# Shaping a nanobody against a response regulator

The target is a response regulator from Chloroflexota, possibly just one domain of it. Its binding site combines a partly hydrophobic helix face, a neighbouring strand and polar loops.

Target sequence: MNQRLQILSIEDDPEMSGLIQLIFERLGHRVIGAKRGEFGLEFIKSLQPDILLLDIMLPDINGWEIYRQMKEDEDLADIPVIIVSARSQARDAAAGLKVVGNDQYVEKPFDVQKLVGAVDRVLEAVA

Starting nanobody: DVQLVESGGGSVQAGGSLRLSCAASGRTSNILAMAWFRQAPGKEREFVVAINRERGRTSYADSVKGRFTISVDNAKDTVYLQMNSLKPEDTAVYYCAAVVIDPRTSQIDPYWGLGTQVTVSS

Backbone model:
Amino acid sequence: MNQRLQILSIEDDPEMSGLIQLIFERLGHRVIGAKRGEFGLEFIKSLQPDILLLDIMLPDINGWEIYRQMKEDEDLADIPVIIVSARSQARDAAAGLKVVGNDQYVEKPFDVQKLVGAVDRVLEAVA
Amino acid sequence: DVQLVESGGGSVQAGGSLRLSCAASGRTSNILAMAWFRQAPGKEREFVVAINRERGRTSYADSVKGRFTISVDNAKDTVYLQMNSLKPEDTAVYYCAAVVIDPRTSQIDPYWGLGTQVTVSS
């Protein structure tokens, strides 16, 4: 019935990473975690996840730059992205930093239903 | 831990071919994907090709599509890069990389080889 997804989560906070893993593994999905963006677009291309959860506030690289480059790359642009950030979505949008297409932006802190709902929305758009 | 050893680099004239190998050792069952990157003098390292071991999918940089082919021998934990129709612009140090998962934490980290030099002369 529900498809088993491979979710790549780029998040350096171990408590948040563990929470994301717990939420989605209990829903039958596989979560693969990375603490840093040092893998870059090229390793995301090699893994080809079904969905990317991307924390903008990474220790080594600007997460909005990763997002922009993904959406400009023909091989990566179709991968759904959910931005997860402690920053306000409205504040980022005022600075011109916003998601495109059917990608989602989820502010921290979030409840479980909000994050799961964002995944459901990106999956509907892929169809 | 995973160790990666590249071989097969060398010098060739434009239009020629080379075949690179990357042998993985150690905890190779945790390798999710293997890739080739390259770095020319004065340039940033760039992606060449990758293969996802679990899904069997390959991804090539536009600059090498149709000329380079990645293949894998899972029994030897070795990937190969067949490079045909080589151009001077392909001159670089070629690095093997692996995306390795820790099965206890589901966290991934990259592992890199030391690189092998490829030189393509006019």

All structures and binding effects here are computed, not measured. Residues are numbered sequentially along each chain, not by an antibody scheme. Mutations are always in the nanobody and are made to the working design, the best so far.

## 1. Thr105Ser and Asp109Gly

In CDR3, Thr105 grazes target Gln21 and Asp109 has no steady partner. What do Thr105Ser and Asp109Gly do?

Result: Predicted binding is greatly reduced. Neither position changes its contacts, but binder Val99 loses target Phe43 and Leu47. Glycine may loosen the loop.

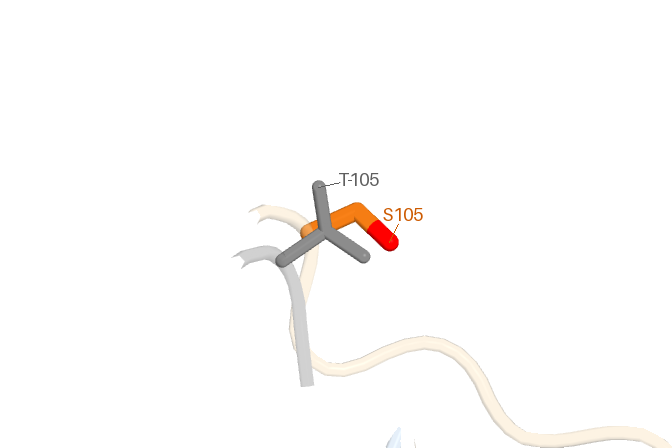
Thr105Ser, with the old side chain gray and the new orange; target residues, blue elsewhere, are too distant to draw. These views use one predicted model apiece and draw its polar contacts as dashes; a bond that most other predictions lack is treated as absent in the text.

## 2. Arg55Ser and Val99Glu

Arg55 in CDR2 contacts target Gln6 and Gln48 and salt-bridges Asp50; Val99 in CDR3 rests on target Phe43 and Leu47. How do Arg55Ser and Val99Glu fare?

Result: Predicted binding is sharply reduced. The pose shifts, Ser55 finds no steady partner, and Glu99 meets target Phe39 and Phe43. Losing a salt bridge and placing charge against aromatic rings could both be costly.

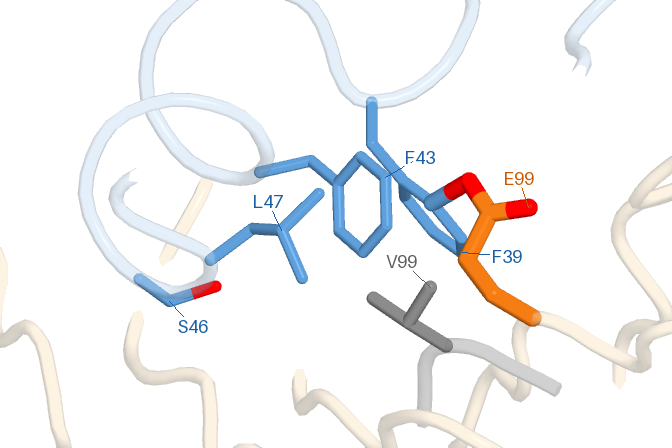
Val99Glu with target Phe39, Phe43, Ser46 and Leu47.

## 3. Leu32Arg and Ile101Leu

Leu32 in CDR1 touches target Leu47, while Ile101 in CDR3 brushes target Arg30 and Ile32. What follows from Leu32Arg and Ile101Leu?

Result: Predicted binding is greatly reduced, and no reliable complex emerges. Arginine may suit this hydrophobic spot poorly, especially near target Arg30.

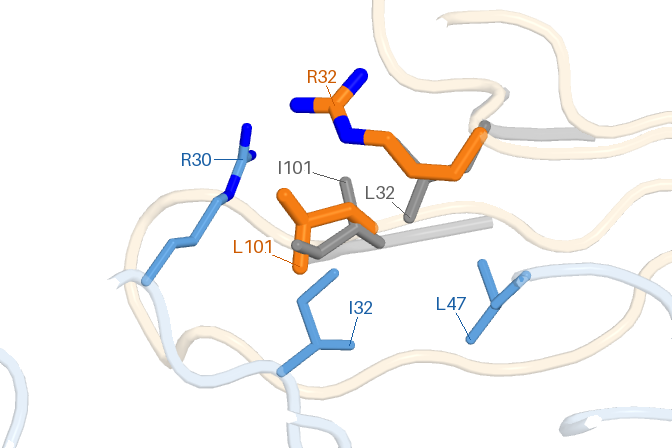
Leu32Arg and Ile101Leu with target Arg30, Ile32 and Leu47.

## 4. Ser59Glu and Val99Phe

Ser59 in CDR2 skims target Lys45 and Asp75, and Val99 contacts target Phe43 and Leu47. What about Ser59Glu with Val99Phe?

Result: Predicted binding is improved, making this the working design. Glu59 meets target Gln48, Phe99 covers target Glu42, Phe43 and Ser46, and framework Arg45 gains a salt bridge to target Glu42. The ring plausibly fits the helix face well.

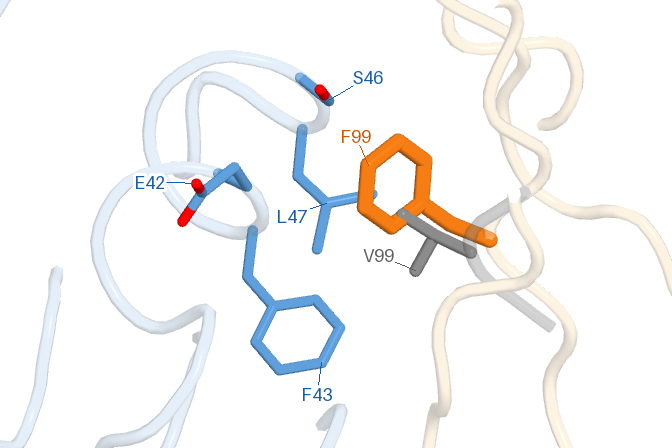
Val99Phe with target Glu42, Phe43, Ser46 and Leu47.

## 5. Ala35Asn and Phe99Ser

Ala35 in CDR1 grazes target Ser46, on the helix that Phe99 covers. How do Ala35Asn and Phe99Ser compare?

Result: The pair reduces predicted binding. Asn35 adds no contact and Ser99 keeps only target Phe43, suggesting a loss of nonpolar packing.

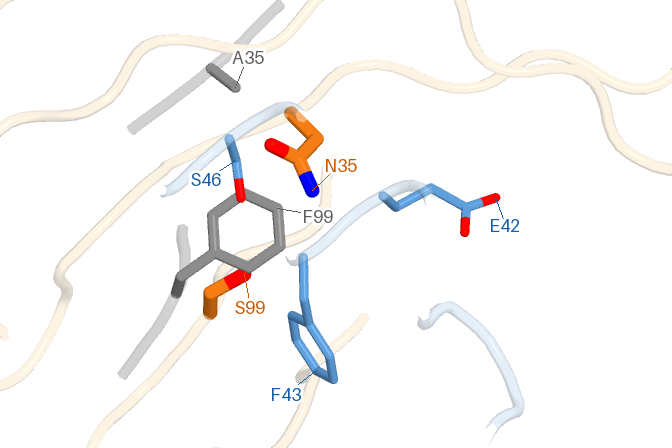
Phe99Ser and Ala35Asn with target Glu42, Phe43 and Ser46.

## 6. Ala33Met and Asp109Tyr

Ala33 in CDR1 lightly touches target Ser46 and Leu47, and Asp109 brushes target Phe43. What do Ala33Met and Asp109Tyr bring?

Result: Predicted binding is reduced. Met33 reaches target Phe43 and Ser46, and Tyr109 grazes target Lys35, but framework Phe37 and Arg45 lose target Glu42. The added bulk may disturb the fit despite new contacts elsewhere.

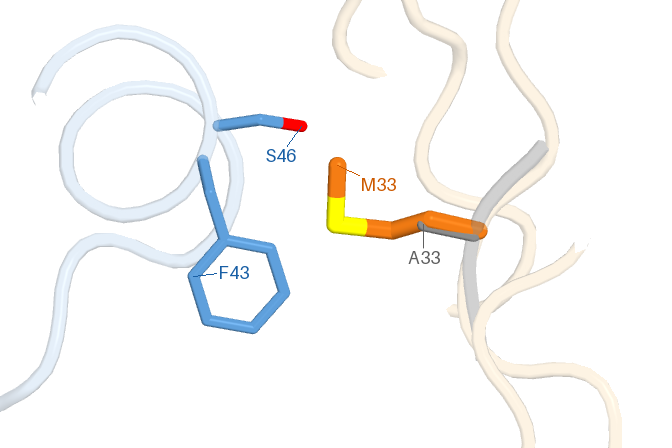
Ala33Met with target Phe43 and Ser46, the old binder overlaid on the new pose.

## 7. Leu32Thr and Pro110Leu

Binder Leu32 now lies against target Ile32, and Pro110 in CDR3 against target Phe39 and Phe43. What happens with Leu32Thr and Pro110Leu?

Result: A large reduction in predicted binding follows. Thr32 only skims target Leu47, Leu110 keeps just target Phe39, and binder Arg45 loses its salt bridge. Poorer hydrophobic packing is a likely cause.

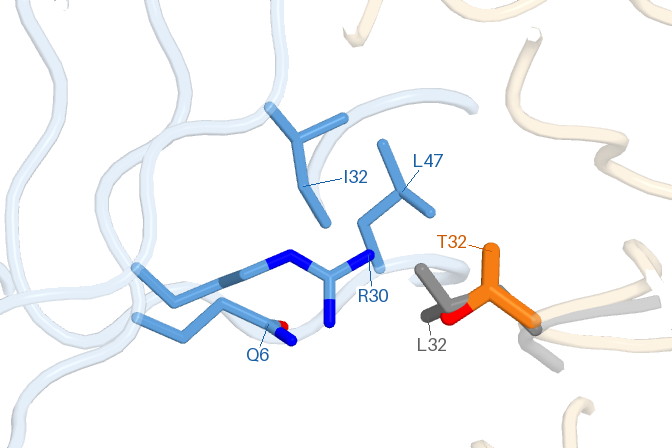
Leu32Thr with target Gln6, Arg30, Ile32 and Leu47.

## 8. Arg57Met and Phe99Pro

Arg57 in CDR2 hydrogen-bonds to the backbone of target Gln48, while Phe99 covers the helix. Where do Arg57Met and Phe99Pro lead?

Result: Predicted binding is essentially unchanged, so the working design stays. Met57 touches target Gln48, and Pro99 target Phe43 and Leu47. New helix contacts from binder Ala33, Asn52 and Ala97 may offset the missing aromatic ring.

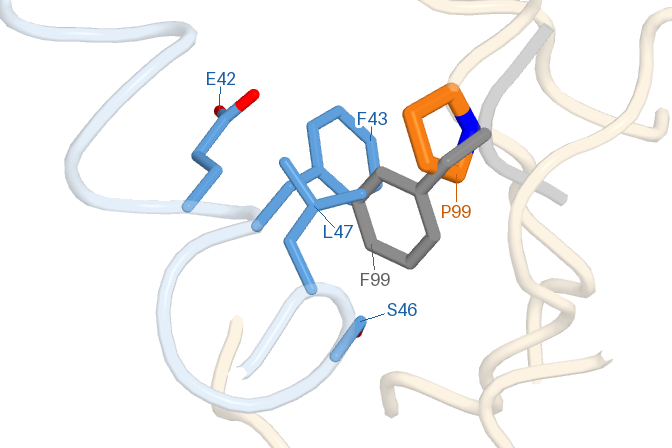
Phe99Pro with target Glu42, Phe43, Ser46 and Leu47.

## 9. Leu32Ile and Thr105Asp

Binder Leu32 contacts target Ile32, and Thr105 grazes target Gln21. What do Leu32Ile and Thr105Asp change?

Result: They improve predicted binding and join the working design. Binder Ile32 spans target Ile32 and Leu47, while Asp105 brushes target Gln21 and Lys35. Either snugger packing or attraction to the lysine could contribute.

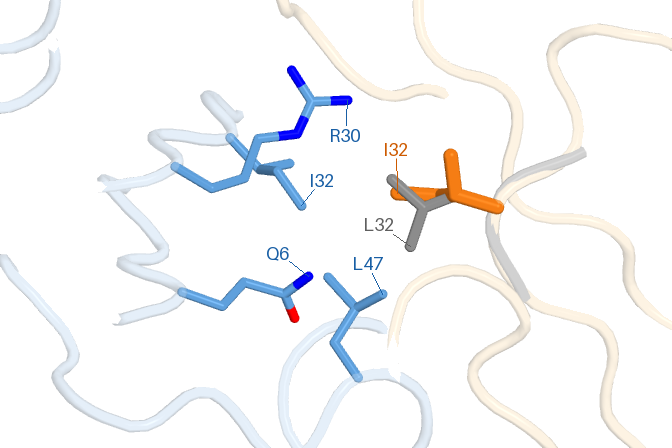
Leu32Ile with target Gln6, Arg30, Ile32 and Leu47.

## 10. Gln107Glu and Ile108Leu

In CDR3, Gln107 touches target Gly33 and Lys35. Ile108 sits among target Ile32, Ala34, Phe43 and Leu47, sharing a backbone hydrogen bond with Gly33. How do Gln107Glu and Ile108Leu fare?

Result: Predicted binding is greatly reduced. Glu107 salt-bridges target Lys35, but Leu108 moves to target Ser17 and Gln21. Losing the strand pairing and hydrophobic seat probably outweighs the new bridge.

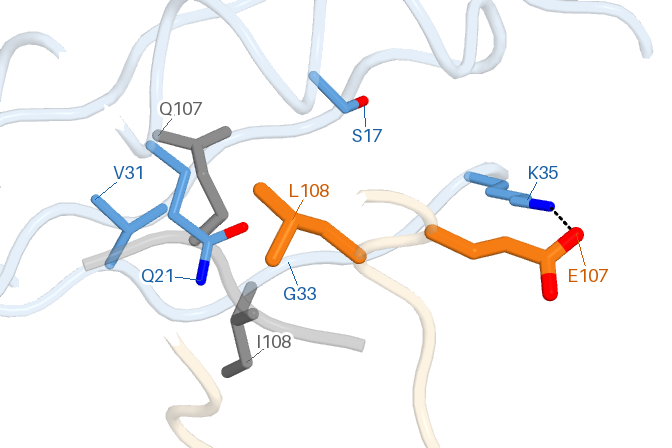
Ile108Leu and Gln107Glu with target Ser17, Gln21, Gly33 and Lys35, the old binder overlaid on the new pose.

## 11. Ile32Met and Arg55Asn

Binder Ile32 spans target Ile32 and Leu47; Arg55 touches target Gln6 and pairs with Asp50. What about Ile32Met and Arg55Asn?

Result: Predicted binding is strongly reduced. Met32 keeps both partners, and Asn55 hydrogen-bonds to target Gln6 and the Leu47 and Gln48 backbones. These bonds may not make up for the lost salt bridge.

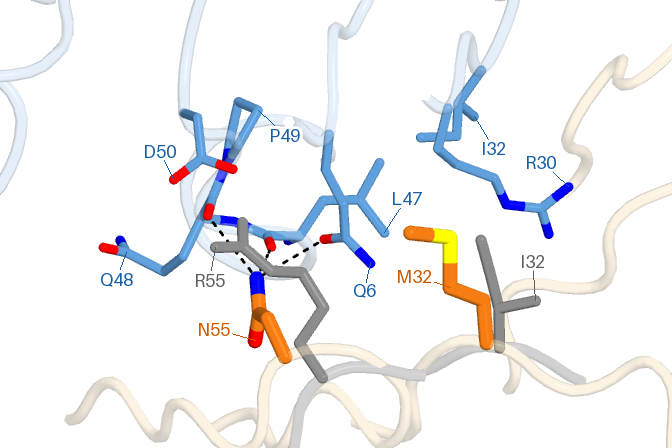
Arg55Asn and Ile32Met with target Gln6, Ile32, Leu47, Gln48 and Asp50.

## 12. Asn52Thr and Gln107Pro

Asn52 in CDR2 hydrogen-bonds to target Gln6 and the Leu47 backbone, while Gln107 lies along target Gly33 and Lys35. What comes of Asn52Thr and Gln107Pro?

Result: Predicted binding is greatly reduced, with no dependable pose. Proline may distort the strand-pairing segment, and threonine may miss asparagine's hydrogen bonds.

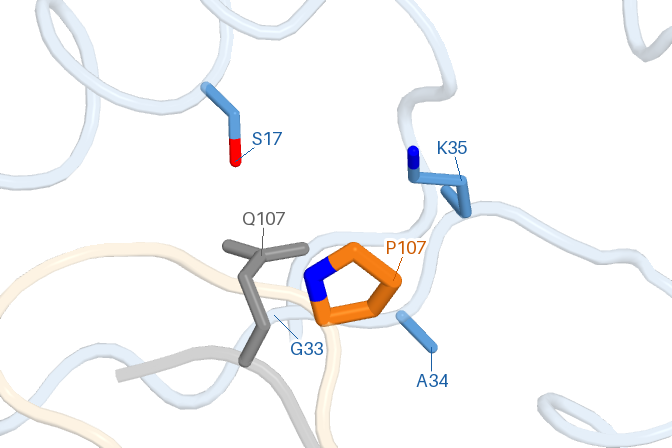
Gln107Pro with target Ser17, Gly33, Ala34 and Lys35.

## 13. Arg55Ile and Gln107Glu

Arg55 pairs with target Asp50, and Gln107 contacts target Gly33 and Lys35. How does Arg55Ile combine with Gln107Glu?

Result: The combination sharply reduces predicted binding. Ile55 merely grazes target Gln6, Glu107 keeps only target Lys35, and framework Trp112 loses target Phe39. The missing salt bridge is again a plausible contributor.

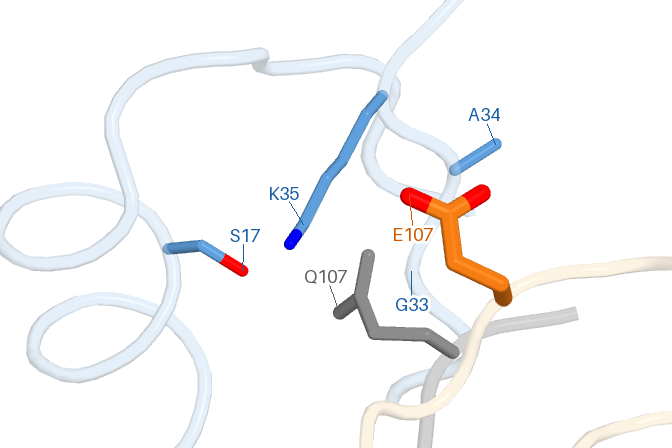
Gln107Glu with target Ser17, Gly33, Ala34 and Lys35.

## 14. Ala33Met and Ile108Ala

Ala33 skims target Ser46 and Leu47, and Ile108 sits between the target's strand and helix. What do Ala33Met and Ile108Ala do?

Result: Predicted binding is greatly reduced, and the nanobody cannot be placed reliably. Alanine probably leaves a hydrophobic gap, though Met33 may share the blame.

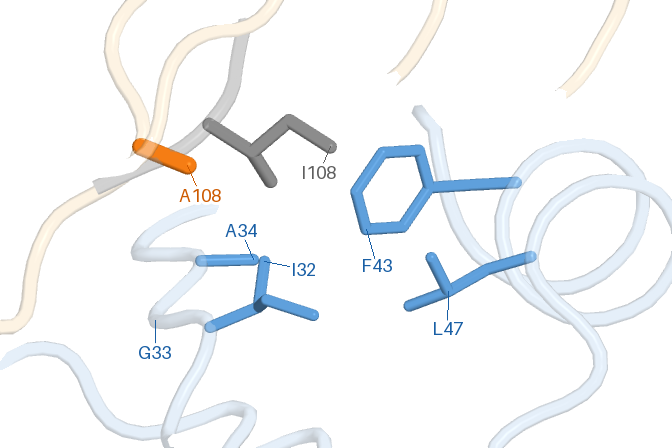
Ile108Ala with target Ile32, Gly33, Ala34, Phe43 and Leu47.

## 15. Ile32Leu and Phe99Val

Binder Ile32 touches target Ile32 and Leu47, and Phe99 covers target Glu42, Phe43 and Ser46. What if Ile32Leu and Phe99Val restore the starting residues?

Result: Predicted binding is much reduced. Leu32 keeps both partners, but Val99 reaches only target Phe43, and binder Ile108 loses target Leu47. Thinner coverage of the helix may be responsible.

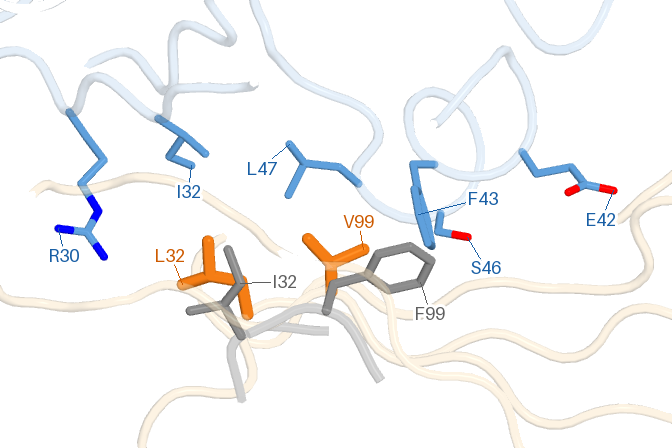
Ile32Leu and Phe99Val with target Ile32, Glu42, Phe43, Ser46 and Leu47.

## 16. Arg57Asn and Glu59Tyr

Arg57 now just brushes target Gln48, which binder Glu59 rests against. How do Arg57Asn and Glu59Tyr compare?

Result: Predicted binding is improved, and both enter the working design. Asn57 touches target Gln48 and hydrogen-bonds to the Ser46 backbone. Tyr59 lies against target Lys45, Asp73, Asp75 and Leu76, hydrogen-bonding to Asp73. This wider footprint probably outweighs contacts lost at target Gln6 and Ile32.

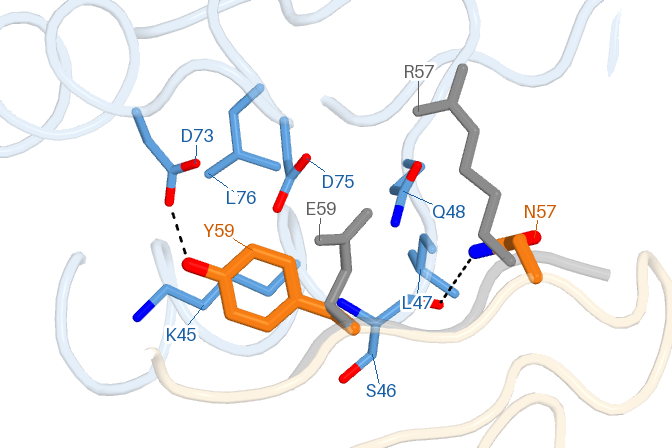
Glu59Tyr and Arg57Asn with target Lys45, Ser46, Gln48, Asp73, Asp75 and Leu76, the old binder overlaid on the new pose.

## 17. Glu54Asp and Tyr59Ser

Glu54 in CDR2 salt-bridges target Arg30, and Tyr59 lies on the target's Asp73 loop. What follows from Glu54Asp and Tyr59Ser?

Result: Predicted binding is greatly reduced. Asp54 keeps the bridge, whereas Ser59 leaves that loop and hydrogen-bonds to target Gln48. The lost tyrosine seems the likelier cause.

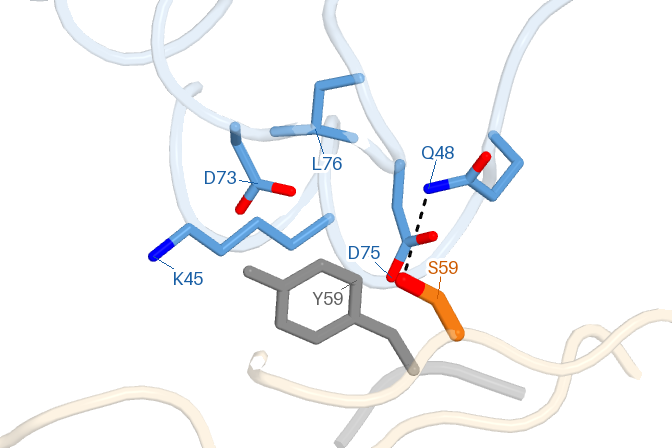
Tyr59Ser with target Lys45, Gln48, Asp73, Asp75 and Leu76.

## What this target wants

Design 16 is the best overall, with predicted binding greatly improved over the start. It carries Leu32Ile, Arg57Asn, Ser59Tyr, Val99Phe and Thr105Asp.

Final nanobody: DVQLVESGGGSVQAGGSLRLSCAASGRTSNIIAMAWFRQAPGKEREFVVAINRERGNTYYADSVKGRFTISVDNAKDTVYLQMNSLKPEDTAVYYCAAFVIDPRDSQIDPYWGLGTQVTVSS

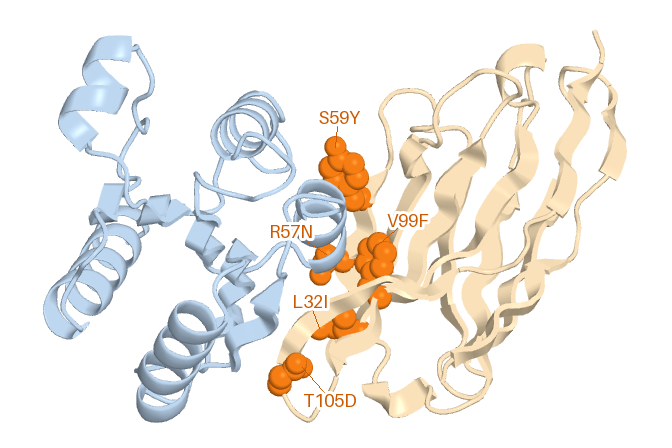
The final complex, target pale blue and binder pale orange, with side chains that differ from the start as orange spheres.

Because mutations came in pairs, individual preferences are inferences. The predictions favor a hydrophobic centre: binder Ile108 between strand and helix, Ile32 against target Leu47, and Phe99 over target Phe43, although proline at 99 is tolerated alongside Met57. They also favor keeping binder residues 106 to 108 along target Gly33, and Pro110 on target Phe39.

Around this centre, the predictions favor matched polar groups in CDR2: Arg55 opposite target Asp50, Glu54 opposite target Arg30, asparagines at 52 and 57 bonding to the target backbone, and Tyr59 reaching target Asp73. They disfavor designs with charged or polar residues at binder positions 32 and 99, extra bulk at 33, a replacement for Arg55, or changes within 107 to 110, even ones that look conservative.